Scientist: The target is the LysR family transcriptional regulator substrate-binding protein from Psychrobacillus soli.

Target sequence: MGGIVNKRHQIEDTSVNLQSLIASGQLEVGLMSMPITNIRLEKETILEEDILLAIPTNHWLASYEEVNLKDCKDEPFIFIKEGNHFRKNTYDLCVQFGFEPKIVFDSININTCQSLVTAGVGISFVPRMVVNEFTISDKPMYLPIKAENINPKREIVMAYKNNRYLSKAARSFINTMKELYY

Starting nanobody: QVQLVESGGGLVQAGGSLRLSCAVSGRNLSTLIVGWFRQAPGKEREFVATISWSKGKTLYADSVKGRFTISRDTAKNMVFLQMNSLKIEDTALYYCAVLKLILGPDGSDYKIELYWGQGTQVTVSS

Predicted structure:
Amino acid sequence: MGGIVNKRHQIEDTSVNLQSLIASGQLEVGLMSMPITNIRLEKETILEEDILLAIPTNHWLASYEEVNLKDCKDEPFIFIKEGNHFRKNTYDLCVQFGFEPKIVFDSININTCQSLVTAGVGISFVPRMVVNEFTISDKPMYLPIKAENINPKREIVMAYKNNRYLSKAARSFINTMKELYY
Amino acid sequence: QVQLVESGGGLVQAGGSLRLSCAVSGRNLSTLIVGWFRQAPGKEREFVATISWSKGKTLYADSVKGRFTISRDTAKNMVFLQMNSLKIEDTALYYCAVLKLILGPDGSDYKIELYWGQGTQVTVSS
């Protein structure tokens, strides 16, 4: 079982903390969104994950099959708190589409953000993985974001310490993950 | 939270066939990758095949391509390994393994949980 975190529970911390654990040798590998800021780490792109818009079911966007994100510039947004990769990914996306979002609430927990969307407090971003894992009966609607000149995706990488050799087992799981999401 | 039960191992003559089964139970199975690995005496555990739960995409080790087929039945929560044209070198303890991805609470990373079965013996005789 070389090189893969085998039933070891990863710390439920920010991606910055995961980078530190990998660099110190406490964690052999980690799966996380860009950016990787620790120069002691090597990385390998696993997939580009779609970022979707979550809206209340009674929202004016509910009649659309996709959204042009700049049409949302005046909407109330619910965000992940600053200091998290997802916050950075989604805030930067708004800026790329030409606006700074009007943030009416933020949270450290993406499930809290989704509950607030369902309650009609605002709209939010979600990674595509969330839409496949919801089991609640009262889900937001999820809309693809129209790409235009900007790709509404985030890069997910496998990160590991410099000069670290990956086992055949670790490589096989990495290859399978690429097939699952690519 | 994920439980695995393998079955279907046994003794078979070279050139024969066996079908291994893995019953998978738990919640939120859509992100699972299920695989078969094998370990011969004195050797390290090696990859055989994987399948993604939701999309049914497969990957095989070169040594088994064309002879082994991995499949899944999402209605019965089962994964299968059909092994044809068995060779003596296929003799090993075969493990079902499950990799589960769990989105971290802030959406920035994924926790990786890896589960192993107890193994089922496959013995190929000449």

Colleague: All structures and binding effects here are model predictions, and experiments might show otherwise.

Scientist: Numbering sequentially along each chain, what does Ser52Lys/Tyr110Phe/Tyr115Glu do to the nanobody? Ser52 touches target Leu180, Tyr110 hydrogen-bonds to target Glu49 and the Leu31 backbone, and Tyr115 has no steady partner.

Colleague: Predicted binding is much weaker. The variant finds no reliable placement on the target, so contacts cannot tell us which mutation is responsible.

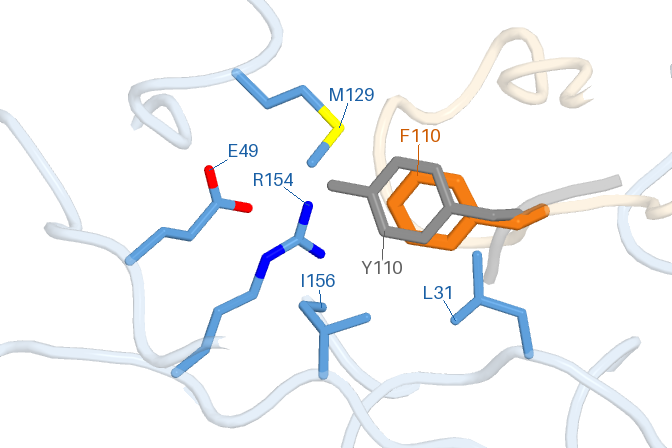
Tyr110Phe near Leu31, Glu49 and Met129, with the old side chain gray, the new one orange and target residues blue. Here and below, any dashes link polar atoms that lie close in one sampled model; the text counts only contacts that most of the models share.

Scientist: What about Ile33Arg/Ser108Asp? In CDR1, Ile33 lies against target Thr176, Met177 and Leu180. In CDR3, Ser108 bonds to target Ser33, His85 and Phe86.

Colleague: This comes out ahead in the prediction and becomes the reference. The binder shifts, putting Arg33 against target Phe173 and Leu180, while Asp108 keeps those bonds and adds target Asn84. A carboxylate may suit the backbone NH groups there, though either mutation could explain the gain.

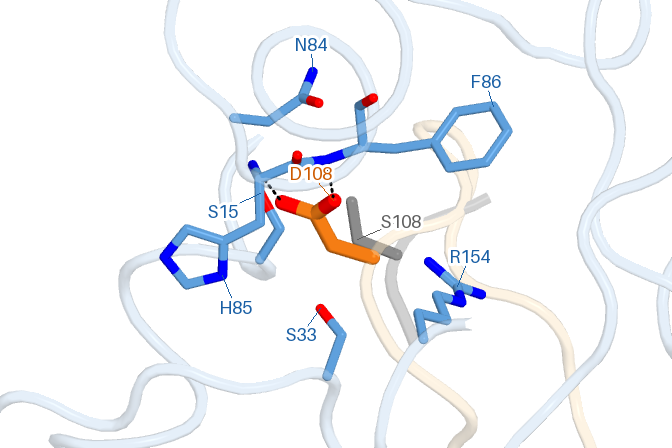
Ser108Asp beside target Ser33, Asn84, His85 and Phe86.

Scientist: And Thr50Trp/Leu114Gln? Thr50 in CDR2 rests on target Thr176, and Leu114 in CDR3 on target Ala170.

Colleague: The pair is computed to be unfavorable. Trp50 also reaches target Leu180, but Gln114 has no lasting contact, and framework Phe37 leaves target Ala169 and Phe173. Added bulk or lost hydrophobic packing may unseat the binder from that helix.

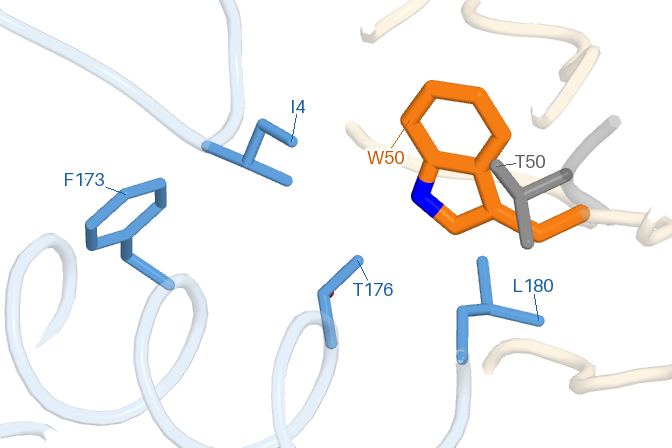
Thr50Trp with target Phe173, Thr176 and Leu180.

Scientist: Take Leu99Met/Leu103Pro, both in CDR3. Leu99 contacts target Phe173 and Ile174, while Leu103 touches target Val130 and bonds to Glu133 through its backbone.

Colleague: It falls far behind in the prediction. Met99 sits further along the target helix, between Thr176 and Tyr181. Pro103 meets target Met129 and Val130 but lacks the Glu133 bond, perhaps because proline has no backbone NH.

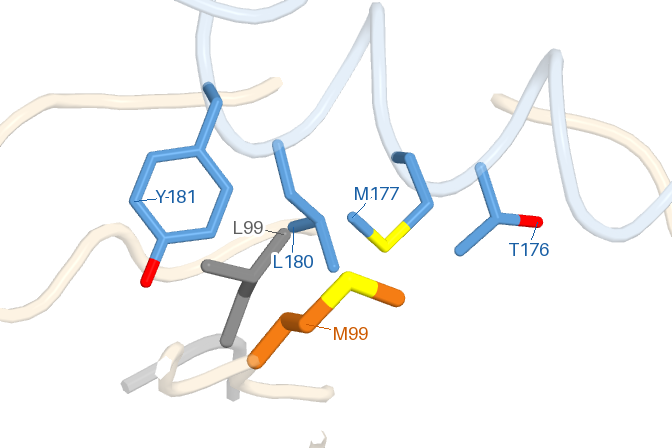
Leu99Met near target Met177, Leu180 and Tyr181, with the old binder overlaid on the new pose.

Scientist: Suppose the same leucines, on target Phe173 and Val130 respectively, change through Leu99Ile/Leu103Ile?

Colleague: Predicted binding is weaker. Ile99 moves to target Met177, Leu180 and Tyr181, Ile103 touches target Pro127, Met129 and Val130, and binder Phe37 again leaves Phe173. Hydrophobicity is unchanged, so branching near the backbone may be the difficulty.

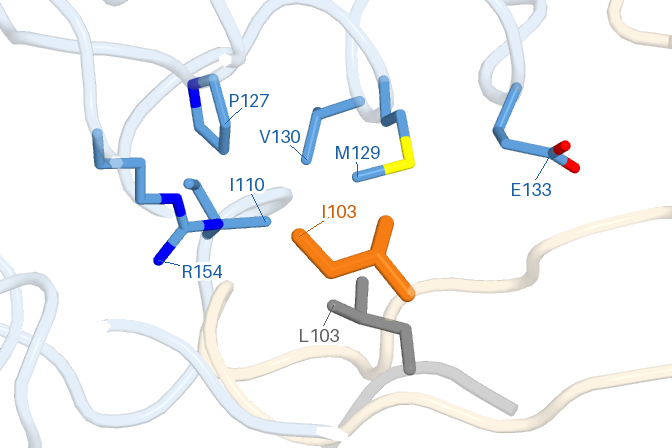
Leu103Ile among target Pro127, Met129 and Val130.

Scientist: How does Leu99Asn/Gly104Leu fare? Leu99 has target Phe173 and Ile174 as partners, and Gly104 has none that persists.

Colleague: It is computed to be favorable, making it the new reference. Asn99 keeps only Phe173, while Leu104 settles on target Thr14 and Leu18. That fresh hydrophobic contact plausibly supplies the gain, although the mutations are not separated.

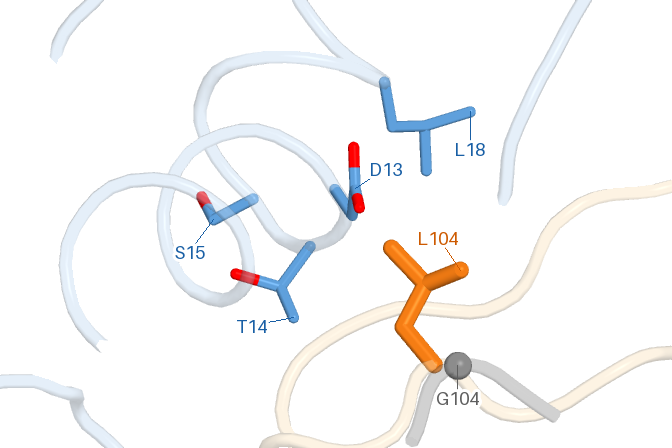
Gly104Leu beside target Thr14 and Leu18.

Scientist: Consider Ser30Asn/Tyr110Phe/Ile112Pro. Ser30 hydrogen-bonds to target Glu133, Tyr110 to target Glu49 and the Leu31 backbone, and Ile112 lies along target Val29 to Leu31.

Colleague: The prediction puts it behind. Asn30 has no stable partner, Phe110 loses both bonds, and Pro112 moves toward target Phe173 and Met177. Proline may disturb how CDR3 pairs with the target strand.

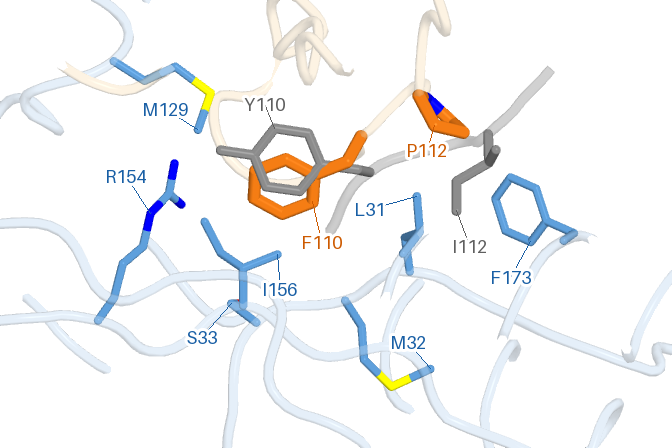
Tyr110Phe/Ile112Pro around target Leu31, Met129 and Phe173.

Scientist: What of Lys55Met/Val98Trp? Lys55 in CDR2 touches target Tyr182 and sits near the similarly charged Arg128. Val98 just grazes target Phe173.

Colleague: Predicted binding weakens. Met55 loses steady contact, Trp98 still only grazes Phe173, and binder Leu59 leaves target Leu180. Any relief of charge repulsion seems insufficient, and the large ring adds no packing.

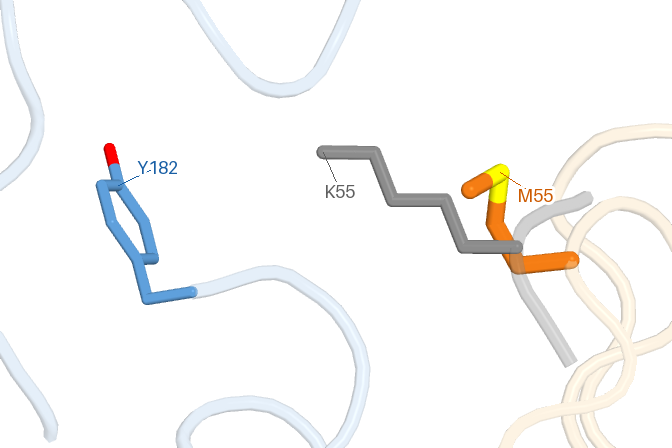
Lys55Met near target Tyr182.

Scientist: Next is Asp106Glu/Gly107Ser/Tyr110Leu. The backbones of Asp106 and Gly107 bond to target Asn84 and Arg154 respectively, and Tyr110's side chain bonds to target Glu49.

Colleague: That is computed to be strongly unfavorable. All three bonds disappear, although Leu110 keeps its backbone pairing with target Leu31. This stretch may need glycine's flexibility at 107, but the blame could be shared.

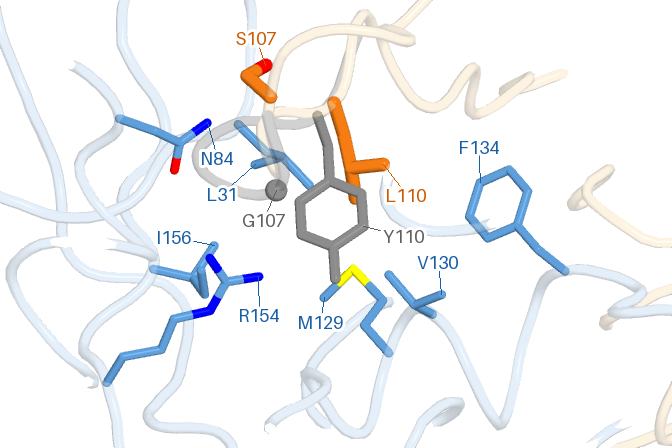
Tyr110Leu and Gly107Ser with target Leu31, Asn84, Met129 and Arg154.

Scientist: And Leu59Tyr/Leu104Glu? Leu59 in CDR2 covers target Thr176, Glu179 and Leu180, and Leu104 covers target Thr14 and Leu18.

Colleague: Predicted binding drops sharply. Neither replacement holds a contact, and binder Asp109 loses its bond to target Ser15. Glutamate is probably a poor match for the hydrophobic spot at Leu18, though the tyrosine may also contribute.

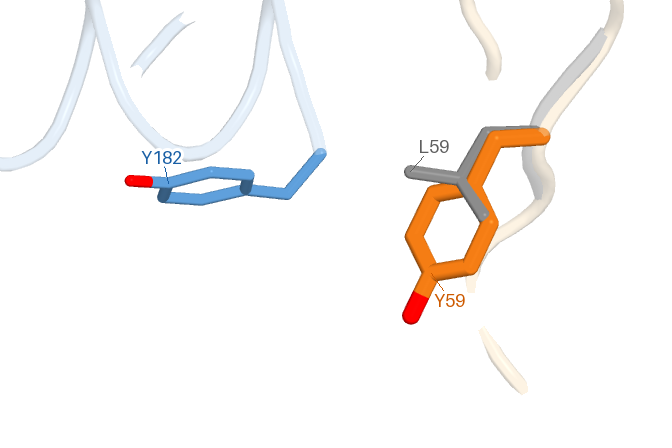
Leu59Tyr near target Tyr182, with the old binder overlaid on the new pose.

Scientist: What happens with Asp106Glu/Leu114Ser? Asp106 bonds through its backbone to target Asn84, and Leu114 touches target Ala170.

Colleague: It comes out far behind in the prediction. Glu106 keeps the bond, but Ser114 only brushes target Phe173 and the binder shifts. Losing leucine's packing is a plausible cause, although Glu106 has now appeared in two poor variants.

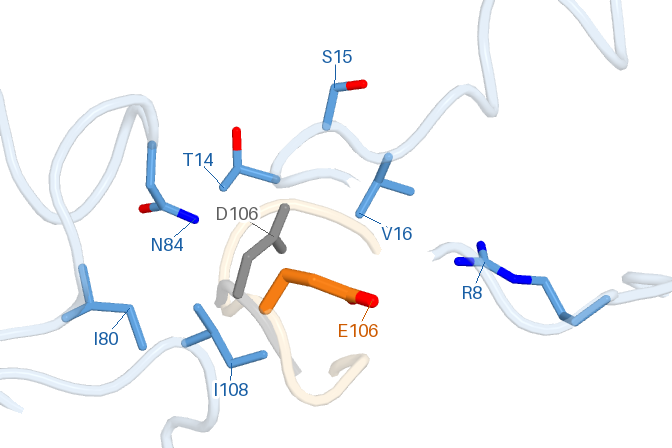
Asp106Glu near target Ile80, Asn84 and Ile108.

Scientist: How about Asn99Leu/Lys111Ala/Ile112Val? Asn99 touches target Phe173, Lys111 skims target Leu18, and Ile112 contacts target Val29, Gly30, Leu31 and Ile174.

Colleague: Predicted binding is much stronger, and this becomes the reference. Leu99 spans target Phe173, Ile174 and Met177, Val112 gains a backbone bond with Val29, and Ala111 makes only light contacts. The smaller residues may let CDR3 lie closer along the strand while leucine restores hydrophobic packing.

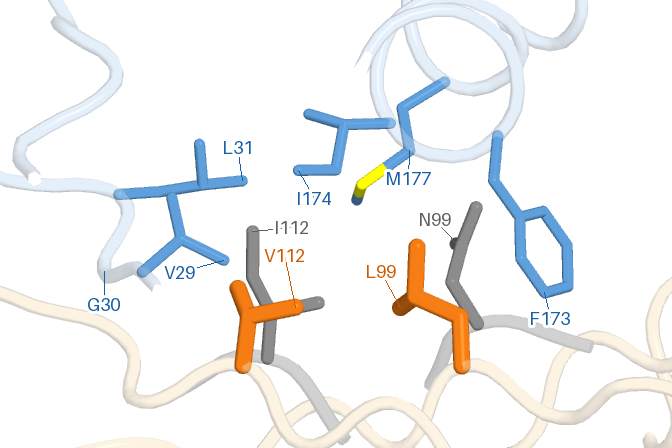
Ile112Val and Asn99Leu with target Val29, Leu31, Phe173 and Met177.

Scientist: Then Arg33Ile/Tyr110Phe? Arg33 now forms a salt bridge with target Glu133 and lies on Phe173, Met177 and Leu180. Tyr110 still bonds to target Glu49 and Leu31.

Colleague: Predicted binding is about the same, so the reference stays. Ile33 keeps the packing and adds target Tyr181, and Phe110 retains the Leu31 backbone bond. The salt bridge and hydroxyl both look dispensable here, unless new contacts compensate.

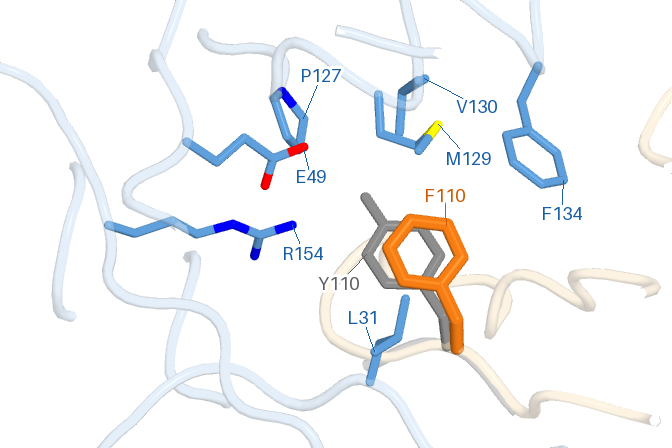
Tyr110Phe among target Leu31, Glu49, Met129 and Phe134.

Scientist: What does Leu59Gly/Asp106Thr do? Leu59 rests on target Thr176 and Glu179, and Asp106 on target Asn84.

Colleague: The prediction is essentially level, and neither is kept. The binder shifts, Gly59 makes almost no contact, and Thr106 touches target Thr14 and bonds to Asn84 through its backbone. Neither original side chain appears essential.

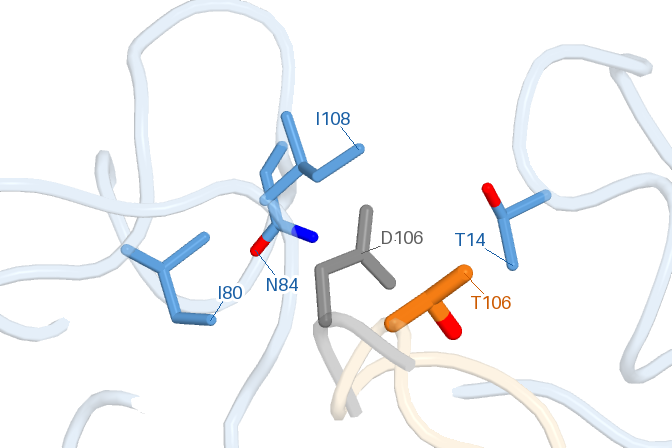
Asp106Thr near target Thr14 and Asn84.

Scientist: Now Asp108Ser/Tyr110Phe/Val112Pro. Asp108 bonds to target Ser33, His85 and Phe86, while Tyr110 and Val112 pair with the backbones of target Leu31 and Val29.

Colleague: The combination is computed to be highly unfavorable. Ser108 holds only target Asn84, and both strand pairings vanish. Proline cannot donate a backbone hydrogen bond, which may help pull the loop out of register.

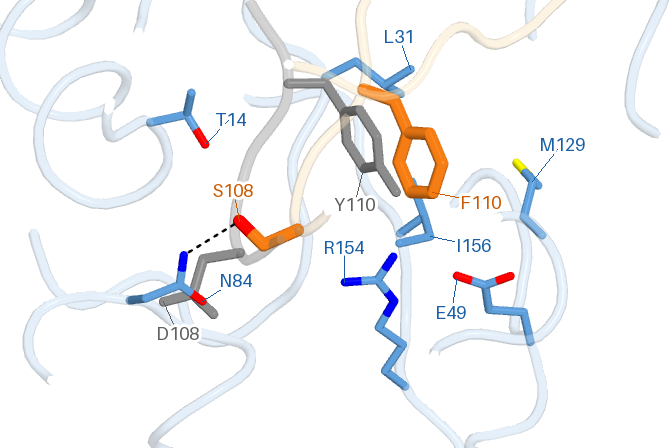
Tyr110Phe and Asp108Ser with target Leu31, Glu49 and Asn84.

Scientist: And Gly107Asp/Leu114Lys? Gly107's backbone bonds to target Arg154, and Leu114 sits on target Ala170 and Phe173.

Colleague: It lands far behind in the prediction. Asp107 keeps that bond and adds one to target Ile110, but Lys114 has no steady partner and the binder shifts. A charge probably suits that hydrophobic patch poorly, and replacing glycine may strain the loop.

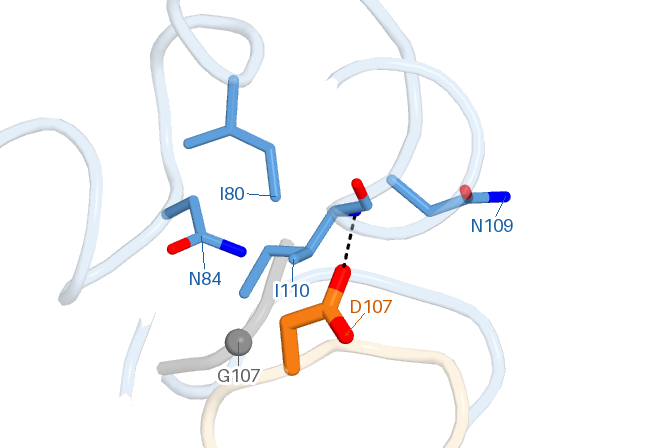
Gly107Asp beside target Asn109 and Ile110.

Scientist: What about Lys57Gly/Leu59Phe/Leu103Glu? Lys57 brushes target Leu180 and Tyr182, Leu59 touches target Thr176 and Glu179, and Leu103 contacts target Ile110, Val130 and Phe134.

Colleague: Predicted binding hardly changes, and the reference stands. Gly57 stays peripheral, Phe59 keeps the same partners, and Glu103 retains Val130 and Phe134. Its methylenes may provide enough packing there.

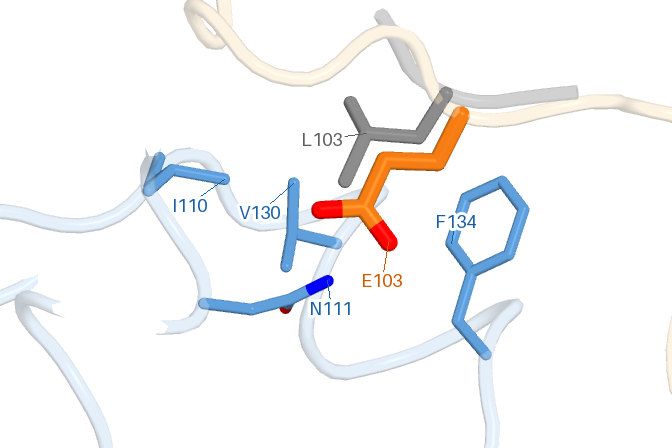
Leu103Glu near target Ile110, Val130 and Phe134.

Scientist: And Tyr110Phe/Val112Ile? The old residues pair with the backbones of target Leu31 and Val29, and Tyr110 also bonds to target Glu49.

Colleague: Predicted binding is far weaker. All those bonds go, and Ile112 moves toward target Phe173 and Met177. Each residue is tolerated in another design, so perhaps extra bulk dislodges the loop when the hydroxyl is not there to anchor it.

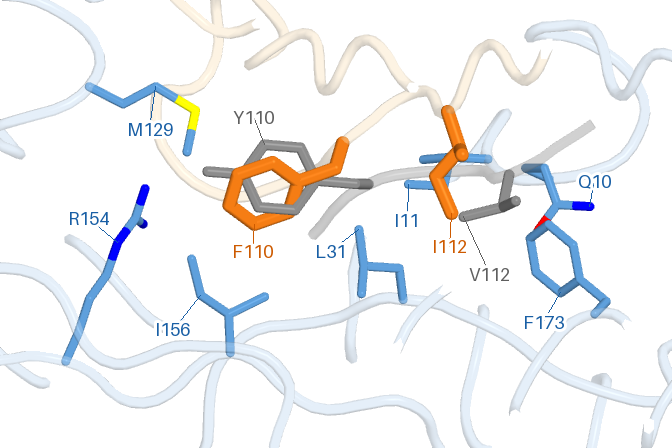
Tyr110Phe/Val112Ile around target Leu31, Met129 and Phe173.

Scientist: Which design is best overall?

Colleague: The reference carrying Ile33Arg/Gly104Leu/Ser108Asp/Lys111Ala/Ile112Val. It comes out far ahead of the start in the prediction, with a confidently modelled interface.

Final nanobody: QVQLVESGGGLVQAGGSLRLSCAVSGRNLSTLRVGWFRQAPGKEREFVATISWSKGKTLYADSVKGRFTISRDTAKNMVFLQMNSLKIEDTALYYCAVLKLILLPDGDDYAVELYWGQGTQVTVSS

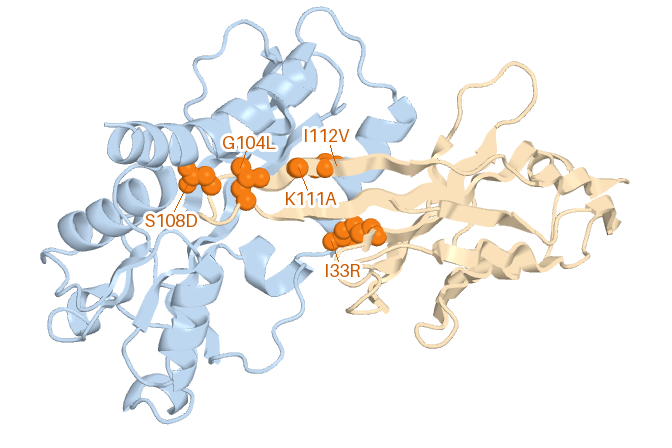
The final complex, with the target pale blue, the binder pale orange and side chains that differ from the start as orange spheres.

Scientist: So what does this target want from a binder?

Colleague: The predictions favor a CDR3 that pairs with the target strand at Val29 to Ser33. That means aspartate at binder position 108, an aromatic ring at 110, most safely tyrosine, and compact alanine and valine at 111 and 112, with glycine kept at 107.

They also favor hydrophobic packing: binder Leu104 on target Thr14 and Leu18, and binder Phe37, Leu99 and Leu114 around target Phe173. Binder position 33 accepts arginine or isoleucine, and 57 and 59 tolerate glycine.

They disfavor variants with proline at 103 or 112, polar residues at 114, glutamate at 104 or 106, or Phe110 combined with Ile112. Because mutations always come in groups, these single-position preferences remain inferences.